# An antibody Fv against L-dopachrome isomerase, mutation by mutation

The starting design was an antibody Fv modelled against L-dopachrome isomerase from Desulfovibrionaceae, with all six CDR loops touching the target. Nothing was measured in a lab: every structure and outcome here was computed.

Target: MPFIKVETNVRVRDVAGSTKRLSELAAELLDKPEIYVLAVLEPEKSLIFGGTPDPAAYVTLDSIRLPEDRIPKFSAAVCAFLEKEYSIPGNRVYIAFSDIMPHRFGWDGRTF

Starting design: VH: QVQLQESGPGLVAPSQSLSITCTVSGFSSPEPVDNWVRQPPGKGLEWLGMIFAIGKTNYNSALKSRLSISKDNSKSQVFLKMNSLHTDDTARYYCARYEDLGLEYWGQGTTLTVSS VL: DIVLTQSPASLSASVGETVTITCRASGNIVYSLAWYQQKQGKSPQLLVYSASSLADGVPSRFSGSGSGTQYSLKINSLQPEDFGSYYCQHSYKDVATFGGGTKLEIK

Structure prediction before any mutation:
Amino acid sequence: MPFIKVETNVRVRDVAGSTKRLSELAAELLDKPEIYVLAVLEPEKSLIFGGTPDPAAYVTLDSIRLPEDRIPKFSAAVCAFLEKEYSIPGNRVYIAFSDIMPHRFGWDGRTF
Amino acid sequence: QVQLQESGPGLVAPSQSLSITCTVSGFSSPEPVDNWVRQPPGKGLEWLGMIFAIGKTNYNSALKSRLSISKDNSKSQVFLKMNSLHTDDTARYYCARYEDLGLEYWGQGTTLTVSS
Amino acid sequence: DIVLTQSPASLSASVGETVTITCRASGNIVYSLAWYQQKQGKSPQLLVYSASSLADGVPSRFSGSGSGTQYSLKINSLQPEDFGSYYCQHSYKDVATFGGGTKLEIK
């Protein structure tokens, strides 16, 4: 039941392909089936980080049962992905991680 | 509590087809993944395939030409079909449900014997 | 296809000993690995998921570790109820494979 969103000022040529790889990353990091993943990529956003418009990103990673002890590894993996895919250096990336309570998360008219 | 129960024919002749039903009861995640696993007598576990809540299937590549997994949500049932049976297909057949961790729930299994 | 090689195939140990079972993947499965216990005549039961997380109700004497291609299940202070068969299983990229199993016998 992962949700991953990337907001970046970078231009992305193959948005659909890049969003698919982002979905695969979230499934791999959280060890959940990709069919559970909702991935969002928002390129070409107006971003200033540290006072400059150089490449930057904000990432949201939400899941039911987010494994607390793996969060540092998730942060490293997301930064590596953004550097490889978009040439965004990790020191220009903020990531927010959220553990979602099952009864506050809905799908198909129900909750978890 | 989720419960799984397999039912099948017990004894089938070679070259025929197997049909096994898994009936699911109890409260479960709205988005489960149901799996079929078999175990020949005295041997290890072999994954056969899975079906997602939306109906997508994935199969063990060595067996996929003979396998079909389907479900009927209105009856809370998952089905395994296997064609062109060999004596090597003699095994205990389990259904098992993934909800969020791994294969968290298992049926007791049903024995299939393939013999003349 | 990713193949899981489990070692040892069988193991004898005394109550109170510590044992380690290993599982090697033929390709990187990151940490998409589970461990199952199967007692004689019973269905398998989930022990560990995502390489190192214990399923509910599993005693803390069980622990899983590893990443990439190398994984282990450790059982500290073996108890009589721990004998049986153990299987590793990956679910990387929505397909699954079980290891060949380890039969643990208590001396």
């Amino acid at each position: 039941m992962p949700f991953i969103k990337v907001e970046t000022n970078v231009r992305v040529r193959d948005v659909a392909g890049s969003t698919k790889r982002l979905s695969e990353l979230a499934a791999e990091l959280l060890d959940k089936p990709e069919i559970y993943v909702l991935a969002v990529l928002e390129p070409e956003k107006s971003l200033i980080f540290g006072g400059t418009p150089d490449p930057a990103a904000y990432v949201t990673l939400d899941s039911i049962r987010l494994p607390e002890d793996r969060i540092p590894k998730f942060s490293a993996a997301v930064c590596a992905f953004l550097e490889k895919e978009y040439s965004i250096p990790g020191n220009r990336v903020y990531i927010a991680f959220s553990d979602i309570m099952p009864h506050r998360f809905g799908w198909d008219g129900r909750t978890f | 509590q989720v419960q799984l129960q397999e039912s099948g024919p017990g004894l089938v002749a070679p070259s025929q087809s197997l049909s096994i039903t898994c009936t699911v009861s109890g409260f479960s995640s709205p988005e489960p993944v149901d799996n079929w696993v078999r175990q020949p007598p005295g041997k290890g576990l072999e994954w056969l395939g899975m079906i997602f809540a939306i109906g997508k299937t994935n199969y063990n590549s060595a067996l996929k030409s003979r396998l079909s997994i389907s479900k009927d949500n209105s009856k809370s049932q998952v089905f395994l079909k296997m064609n062109s049976l060999h004596t090597d297909d003699t095994a205990r057949y389990y259904c098992a449900r993934y909800e969020d961790l791994g294969l968290e729930y298992w049926g007791q299994g049903t024995t299939l014997t393939v013999s003349s | 296809d990713i193949v899981l090689t489990q070692s040892p195939a069988s193991l004898s140990a005394s109550v109170g000993e510590t044992v380690t079972i290993t599982c090697r993947a033929s390709g990187n499965i990151v940490y998409s690995l589970a461990w199952y216990q199967q007692k004689q005549g019973k269905s398998p039961q989930l022990l560990v998921y995502s390489a190192s997380s214990l399923a509910d109700g599993v005693p803390s004497r069980f622990s899983g570790s590893g990443s990439g291609t190398q994984y282990s299940l450790k059982i500290n202070s073996l108890q009589p109820e721990d004998f049986g068969s153990y299987y590793c299983q990956h679910s990387y990229k929505d397909v699954a494979t079980f290891g060949g199993g380890t039969k643990l016998e208590i001396k």

Numbering is sequential along each chain, not by an antibody scheme. Antibody residues are marked heavy or light, and unmarked residues belong to the target.

The heavy chain covered a largely nonpolar patch made of Pro33, Ile35, Tyr36, Trp107 and Phe112, while its CDR-H3 formed salt bridges with Lys32 and Arg65. The light chain met a more polar surface around Glu28, Asp31 and Arg70. Each step mutated the working design, meaning the best one so far.

## Step 1: heavy p.Tyr98Glu, p.Glu99Tyr and p.Asp100Glu

In CDR-H3, heavy Tyr98 lay against Pro33 and Tyr36, and heavy Glu99 only grazed Met1 and Tyr36. Heavy Asp100 touched Met1 and paired with Lys32 and Arg65.

The variant was predicted to bind far more weakly than the working design. No reliable pose emerged. Putting a carboxylate where a ring had covered nonpolar surface was plausibly costly, though the three mutations could not be separated.

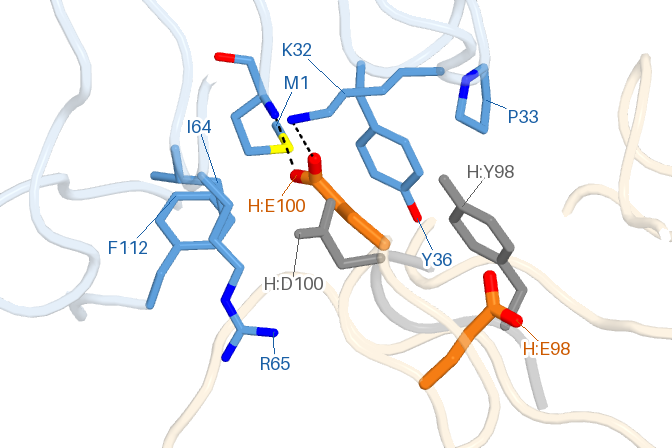
Heavy p.Asp100Glu and p.Tyr98Glu near target Lys32, Pro33, Tyr36 and Arg65, with old side chains gray, new ones orange and target residues blue. In every panel, a dashed line is a polar contact in that particular model; some don't hold up in repeat predictions, and the text doesn't count them.

## Step 2: heavy p.Glu31Ser, p.Ile54Thr and p.Tyr98Phe

Heavy Glu31, in CDR-H1, rested on Tyr36 and Trp107 and made a backbone hydrogen bond to Tyr36. Heavy Ile54, in CDR-H2, touched Ile35, and heavy Tyr98 covered Pro33 and Tyr36.

With these mutations, predicted affinity fell steeply. The complex could not be placed with confidence. Each substitution trimmed a contacting side chain, so lost packing was a reasonable guess.

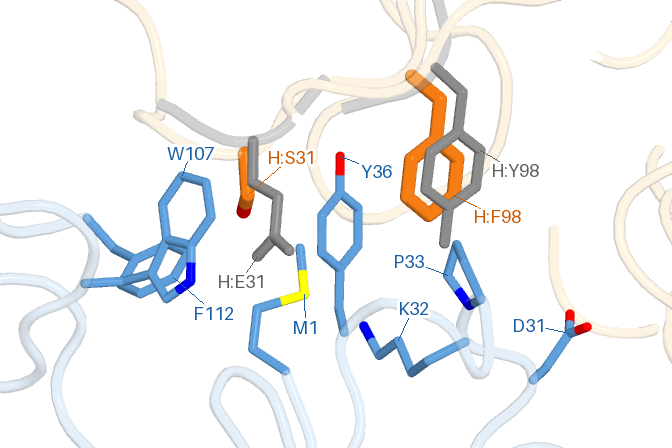
Heavy p.Glu31Ser and p.Tyr98Phe near target Pro33, Tyr36 and Trp107.

## Step 3: heavy p.Glu31Gly with light p.Ser32His and p.Tyr92Lys

Heavy Glu31 sat on Tyr36 and Trp107. Light Ser32 (CDR-L1) hydrogen-bonded to Asp31, and light Tyr92 (CDR-L3) to Glu28.

Of the two designs, the better predicted binder was the working design, by a wide margin. The variant had no dependable pose. Glycine removed a packing side chain and histidine may have crowded Asp31, but neither was tested alone.

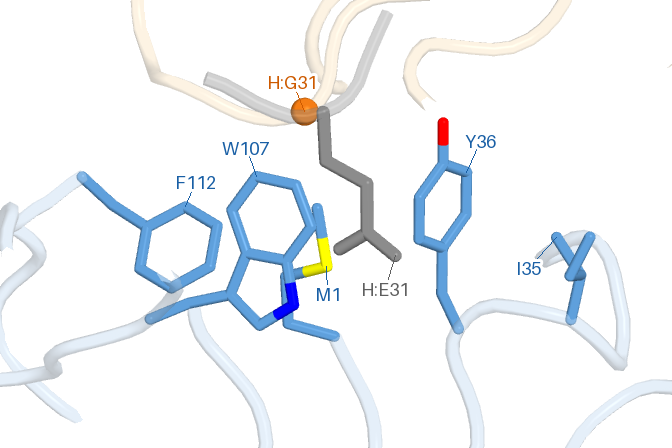
Heavy p.Glu31Gly near target Tyr36, Trp107 and Phe112.

## Step 4: heavy p.Glu31Gln and light p.Tyr31Phe

Heavy Glu31 still lay on Tyr36 and Trp107. Light Tyr31, in CDR-L1, touched Leu29, Asp31 and Arg70 and hydrogen-bonded to the Leu29 backbone.

The computed call was better, and this became the working design. Heavy Gln31 kept both aromatic contacts, added Phe112 and hydrogen-bonded to the Met1 backbone. Heavy Pro32 and Ala53 gained backbone hydrogen bonds to Tyr36, which heavy Phe52 now touched too. Light Phe31 retained only Arg70, and heavy Asp100 left Met1.

A neutral amide can donate hydrogen bonds and probably suited the aromatic surroundings better than a carboxylate, although the credit belonged to the pair.

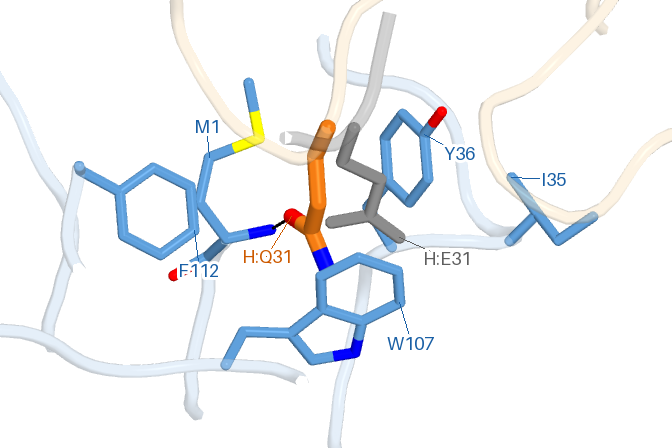
Heavy p.Glu31Gln near target Met1, Tyr36, Trp107 and Phe112.

## Step 5: heavy p.Gln31Met and p.Phe52Tyr with light p.Ser32Gly

Heavy Gln31 bonded to the Met1 backbone amid the target's aromatic residues. Heavy Phe52, in CDR-H2, covered Pro33, Ile35 and Tyr36, and light Ser32 bonded to Asp31.

Weaker binding was expected of this variant. Heavy Met31 and Tyr52 preserved the packing, but the hydrogen bond to Met1 vanished and light Gly32 scarcely reached Asp31. Light Tyr92 also lost Glu28, and light Asp94 lost Pro33. Packing apparently could not replace the missing hydrogen bonds.

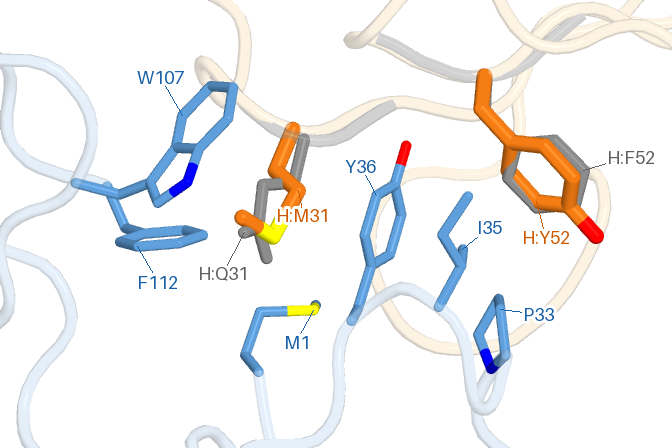
Heavy p.Gln31Met and p.Phe52Tyr near target Met1, Pro33, Ile35, Tyr36 and Trp107.

## Step 6: heavy p.Gln31Phe

This mutation changed only heavy Gln31, which bonded to Met1 and touched Tyr36, Trp107 and Phe112.

Modelled affinity dropped sharply, and no trustworthy pose remained. Despite the aromatic neighbours, a rigid ring was probably too bulky here, and it could not supply the amide's hydrogen bond.

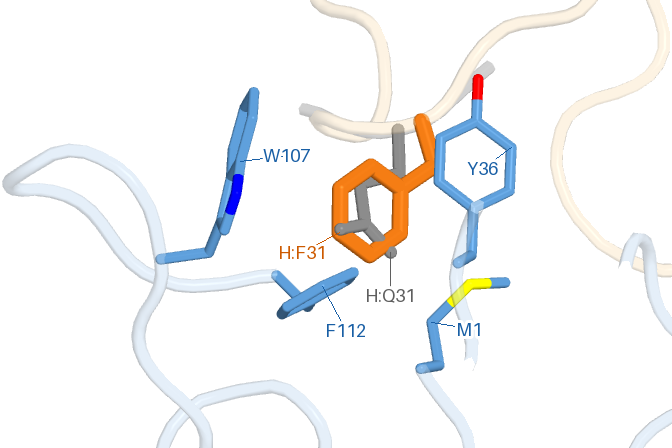
Heavy p.Gln31Phe near target Met1, Tyr36, Trp107 and Phe112.

## Step 7: heavy p.Ser28Glu and p.Pro30Asp

In CDR-H1, heavy Ser28 made a backbone hydrogen bond to Arg110, and heavy Pro30 nestled against Trp107, Arg110, Thr111 and Phe112.

Between variant and working design, the prediction strongly favored the working design. Heavy Glu28 made no lasting contact. Heavy Asp30 kept Trp107 and formed a salt bridge with Arg110 but lost Thr111 and Phe112. Heavy Ala53 left Trp107, and light Phe31 left Arg70. An exposed salt bridge seemed a poor trade for close packing.

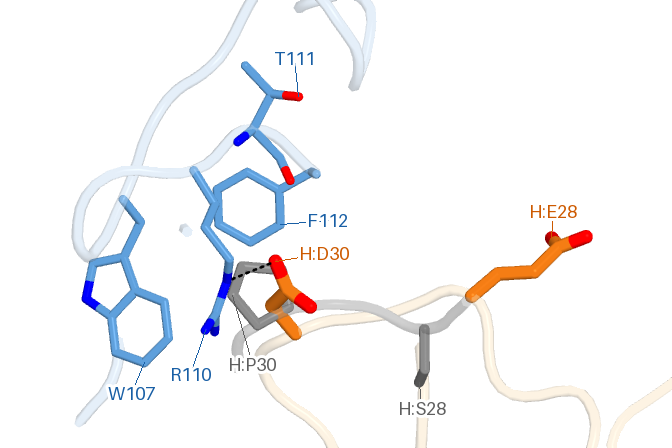
Heavy p.Pro30Asp and p.Ser28Glu near target Trp107, Arg110, Thr111 and Phe112.

## Step 8: heavy p.Pro30Phe

Heavy Pro30, seated against Trp107 and Arg110 through Phe112, was now replaced alone.

The predicted verdict was far worse. Heavy Phe30 left that site for Arg65. Heavy Ser29 picked up Phe112, but heavy Gln31 lost its bond to Met1 and heavy Ala53 its packing on Tyr36 and Trp107. With step 7, this suggested that proline's compact shape and backbone constraint mattered more than greasiness.

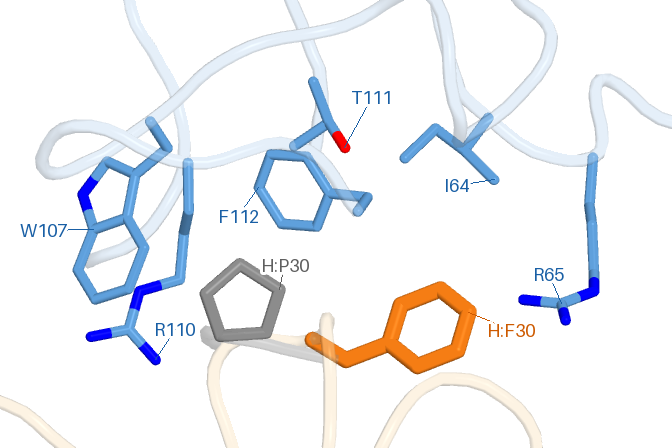
Heavy p.Pro30Phe near target Arg65, Trp107, Arg110 and Phe112.

## Step 9: heavy p.Val33Pro and p.Tyr98Trp with light p.Leu33Met

Heavy Val33, in CDR-H1, touched Tyr36, and heavy Tyr98 touched Pro33. Light Leu33, in CDR-L1, had no consistent target contact.

This variant was expected to bind much less well. It yielded no convincing pose, so contacts could not explain the loss. Proline removes a backbone NH and might have distorted CDR-H1, but any of the three could have contributed.

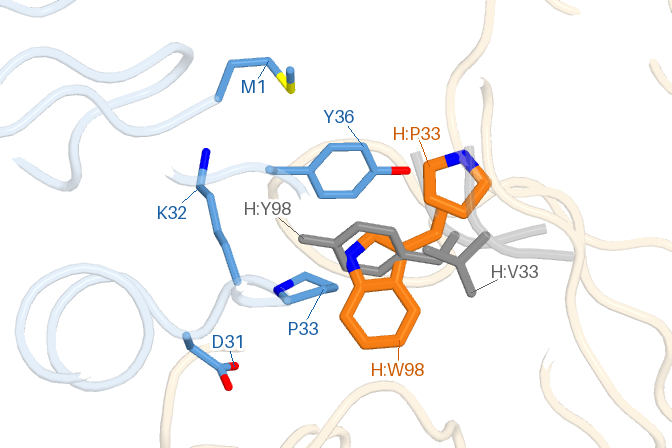
Heavy p.Tyr98Trp and p.Val33Pro near target Met1, Pro33 and Tyr36.

## Step 10: heavy p.Phe52Tyr

This mutation added a hydroxyl to heavy Phe52, the ring covering Pro33, Ile35 and Tyr36.

Predicted affinity held about steady, and the working design was kept. Heavy Tyr52 made the same contacts, though light Asp94 lost Pro33. The hydroxyl seemed tolerated but unhelpful, which pointed to the other two mutations as the likelier trouble in step 5.

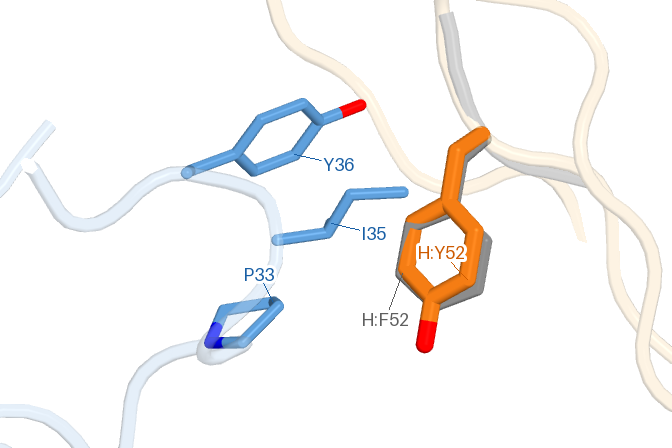
Heavy p.Phe52Tyr near target Pro33, Ile35 and Tyr36.

## Step 11: heavy p.Ile54Thr and p.Tyr98Gln with light p.Ser32Ala

Heavy Ile54 lay against Ile35 and Trp107, heavy Tyr98 against Pro33, and light Ser32 bonded to Asp31.

Of the two, the working design was by far the stronger predicted binder. The variant's placement was uncertain. Two nonpolar contacts had been handed to smaller, more polar residues and a bonding hydroxyl removed, so the damage may have been cumulative.

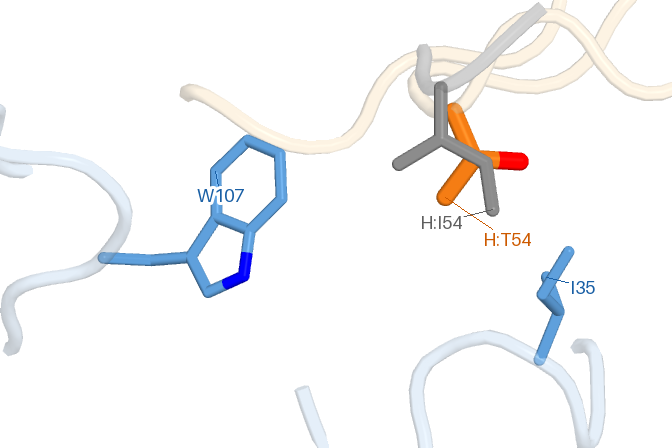
Heavy p.Ile54Thr near target Ile35 and Trp107, with the variant laid onto the earlier design's pose.

## Step 12: heavy p.Ile54Arg with light p.Val30Ile and p.Phe31Asn

Heavy Ile54 touched Ile35 and Trp107. In CDR-L1, light Val30 just brushed Glu28, and light Phe31 leaned on Arg70.

The computed call was much worse, with no credible pose. A charge beside Ile35 and the loss of the ring against Arg70 were both plausible causes.

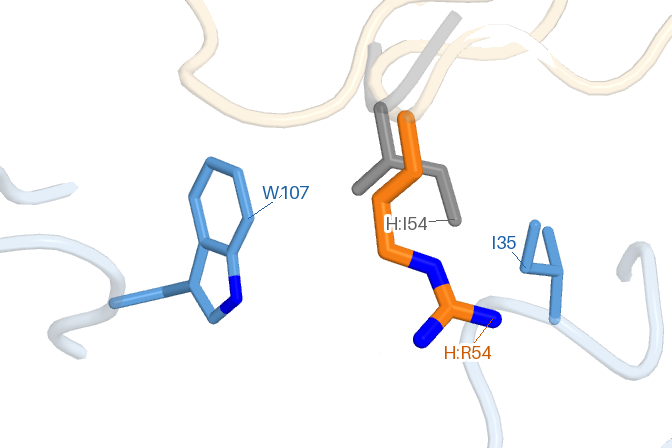
Heavy p.Ile54Arg near target Ile35 and Trp107.

## Step 13: light p.Ser53Arg

Light Ser53, in CDR-L2, made no persistent contact with the target.

The variant was predicted to bind more strongly and became the working design. Light Arg53 lay against Pro67 and formed a salt bridge with Asp69, while heavy Asp100 regained Met1. The long, positive side chain probably helped by reaching an unpaired acid without giving up an existing contact.

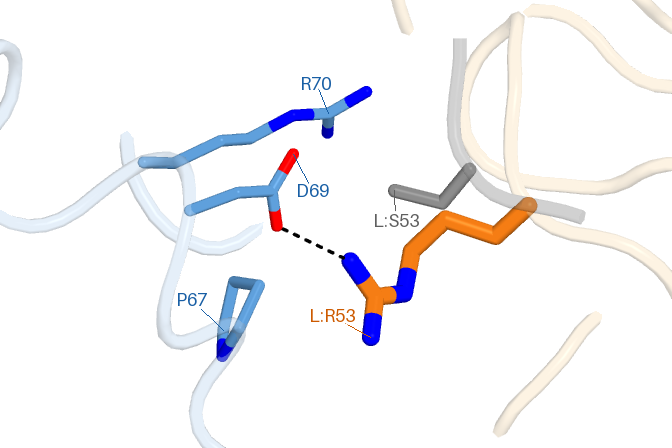
Light p.Ser53Arg near target Pro67, Asp69 and Arg70.

## Step 14: heavy p.Asp100Trp

Heavy Asp100 touched Met1, Ile64 and Arg65 and held salt bridges with Lys32 and Arg65.

With this mutation, modelled affinity fell. Heavy Trp100 kept the packing, added Pro102 and Phe112, and made a backbone hydrogen bond to Lys32. Further contacts appeared elsewhere, including a salt bridge from light Asp56 to Arg65. Both original salt bridges were gone, however, and complementing these two basic residues apparently counted for more than covering extra surface.

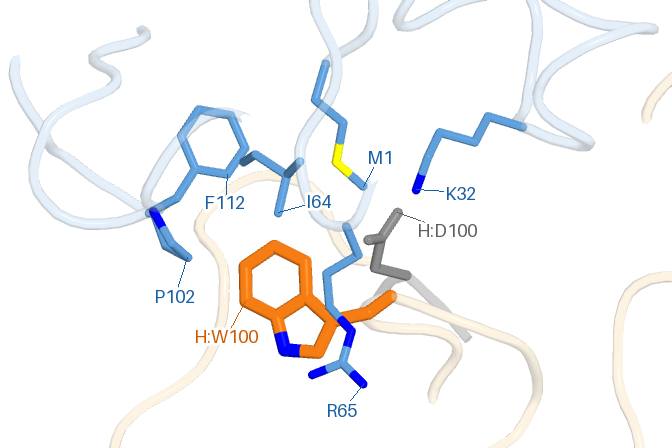
Heavy p.Asp100Trp near target Met1, Lys32, Arg65, Pro102 and Phe112.

## Step 15: heavy p.Phe52Gln

Heavy Phe52 still spanned Pro33, Ile35 and Tyr36.

The better predicted binder was the working design, by a long way. The variant had no well-defined pose. Since tyrosine had been tolerated, this nonpolar patch probably needed a broad ring that a flexible amide could not mimic.

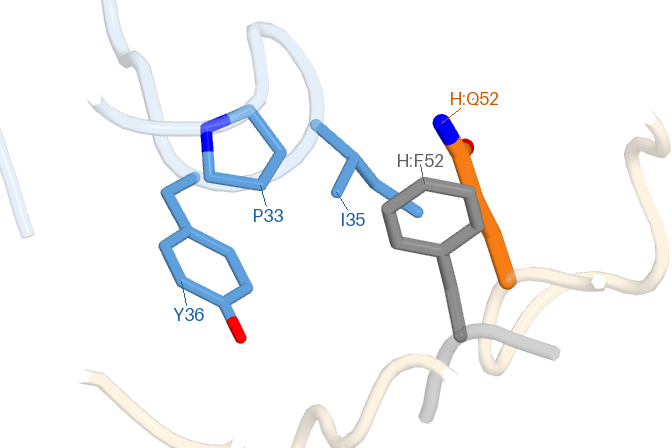
Heavy p.Phe52Gln near target Pro33, Ile35 and Tyr36.

## Step 16: heavy p.Phe27Arg, p.Pro32Thr and p.Tyr98Trp

In CDR-H1, heavy Phe27 had no stable target contact, and heavy Pro32 made a backbone hydrogen bond to Tyr36. Heavy Tyr98 touched Pro33.

The predicted verdict was better, and all three mutations were carried forward. Heavy Arg27 hydrogen-bonded to Thr111, including its backbone, heavy Thr32 kept the Tyr36 bond, and heavy Trp98 spread across Met1, Pro33 and Tyr36. Heavy Leu101 gained Arg65 and light Phe31 regained Leu29, while heavy Val33 left Tyr36.

The new bonds and broader ring may both have helped, but neither was isolated. The same tryptophan had been in step 9, so that loss probably arose from its companions or their combination.

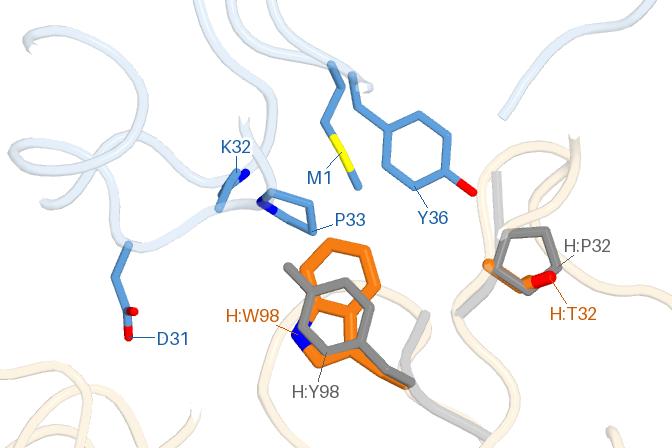
Heavy p.Tyr98Trp and p.Pro32Thr near target Met1, Pro33 and Tyr36.

## The final design

The step 16 variant was the best overall, predicted to bind far better than the start and with a confidently modelled interface. It carried heavy p.Phe27Arg, p.Glu31Gln, p.Pro32Thr and p.Tyr98Trp, with light p.Tyr31Phe and p.Ser53Arg.

Final design: VH: QVQLQESGPGLVAPSQSLSITCTVSGRSSPQTVDNWVRQPPGKGLEWLGMIFAIGKTNYNSALKSRLSISKDNSKSQVFLKMNSLHTDDTARYYCARWEDLGLEYWGQGTTLTVSS VL: DIVLTQSPASLSASVGETVTITCRASGNIVFSLAWYQQKQGKSPQLLVYSASRLADGVPSRFSGSGSGTQYSLKINSLQPEDFGSYYCQHSYKDVATFGGGTKLEIK

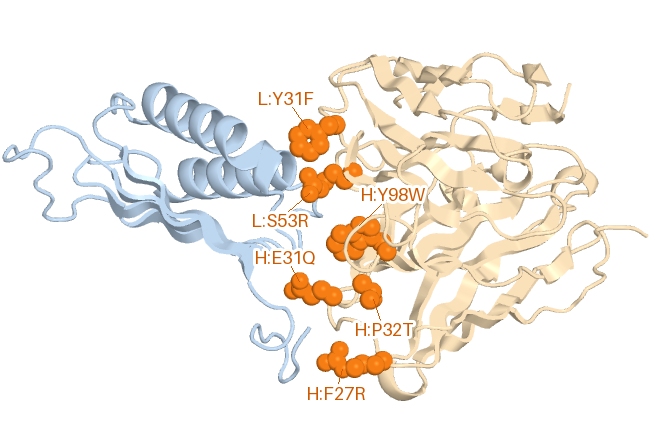
The whole final complex, with the target pale blue, the binder pale orange and side chains that differ from the start as orange spheres.

## What this target wants from a binder

Over the nonpolar patch, the predictions favored close-fitting side chains: proline at heavy 30 against Trp107 and Phe112, glutamine at heavy 31 bonding to Met1, and phenylalanine or tyrosine at heavy 52 over Pro33, Ile35 and Tyr36. Isoleucine at heavy 54 and tryptophan at heavy 98 were supported only by combined mutations.

Around that patch, they favored polar partners: aspartate at heavy 100 for Lys32 and Arg65, and arginine at light 53 for Asp69, despite the like charge of nearby Arg70. With less certainty, they supported arginine at heavy 27 for Thr111, serine at light 32 for Asp31, tyrosine at light 92 for Glu28 and a ring at light 31 against Arg70.

They argued against bulky rings at heavy 30 or 31, losing the ring at heavy 52, and trading the charge at heavy 100 for more packing.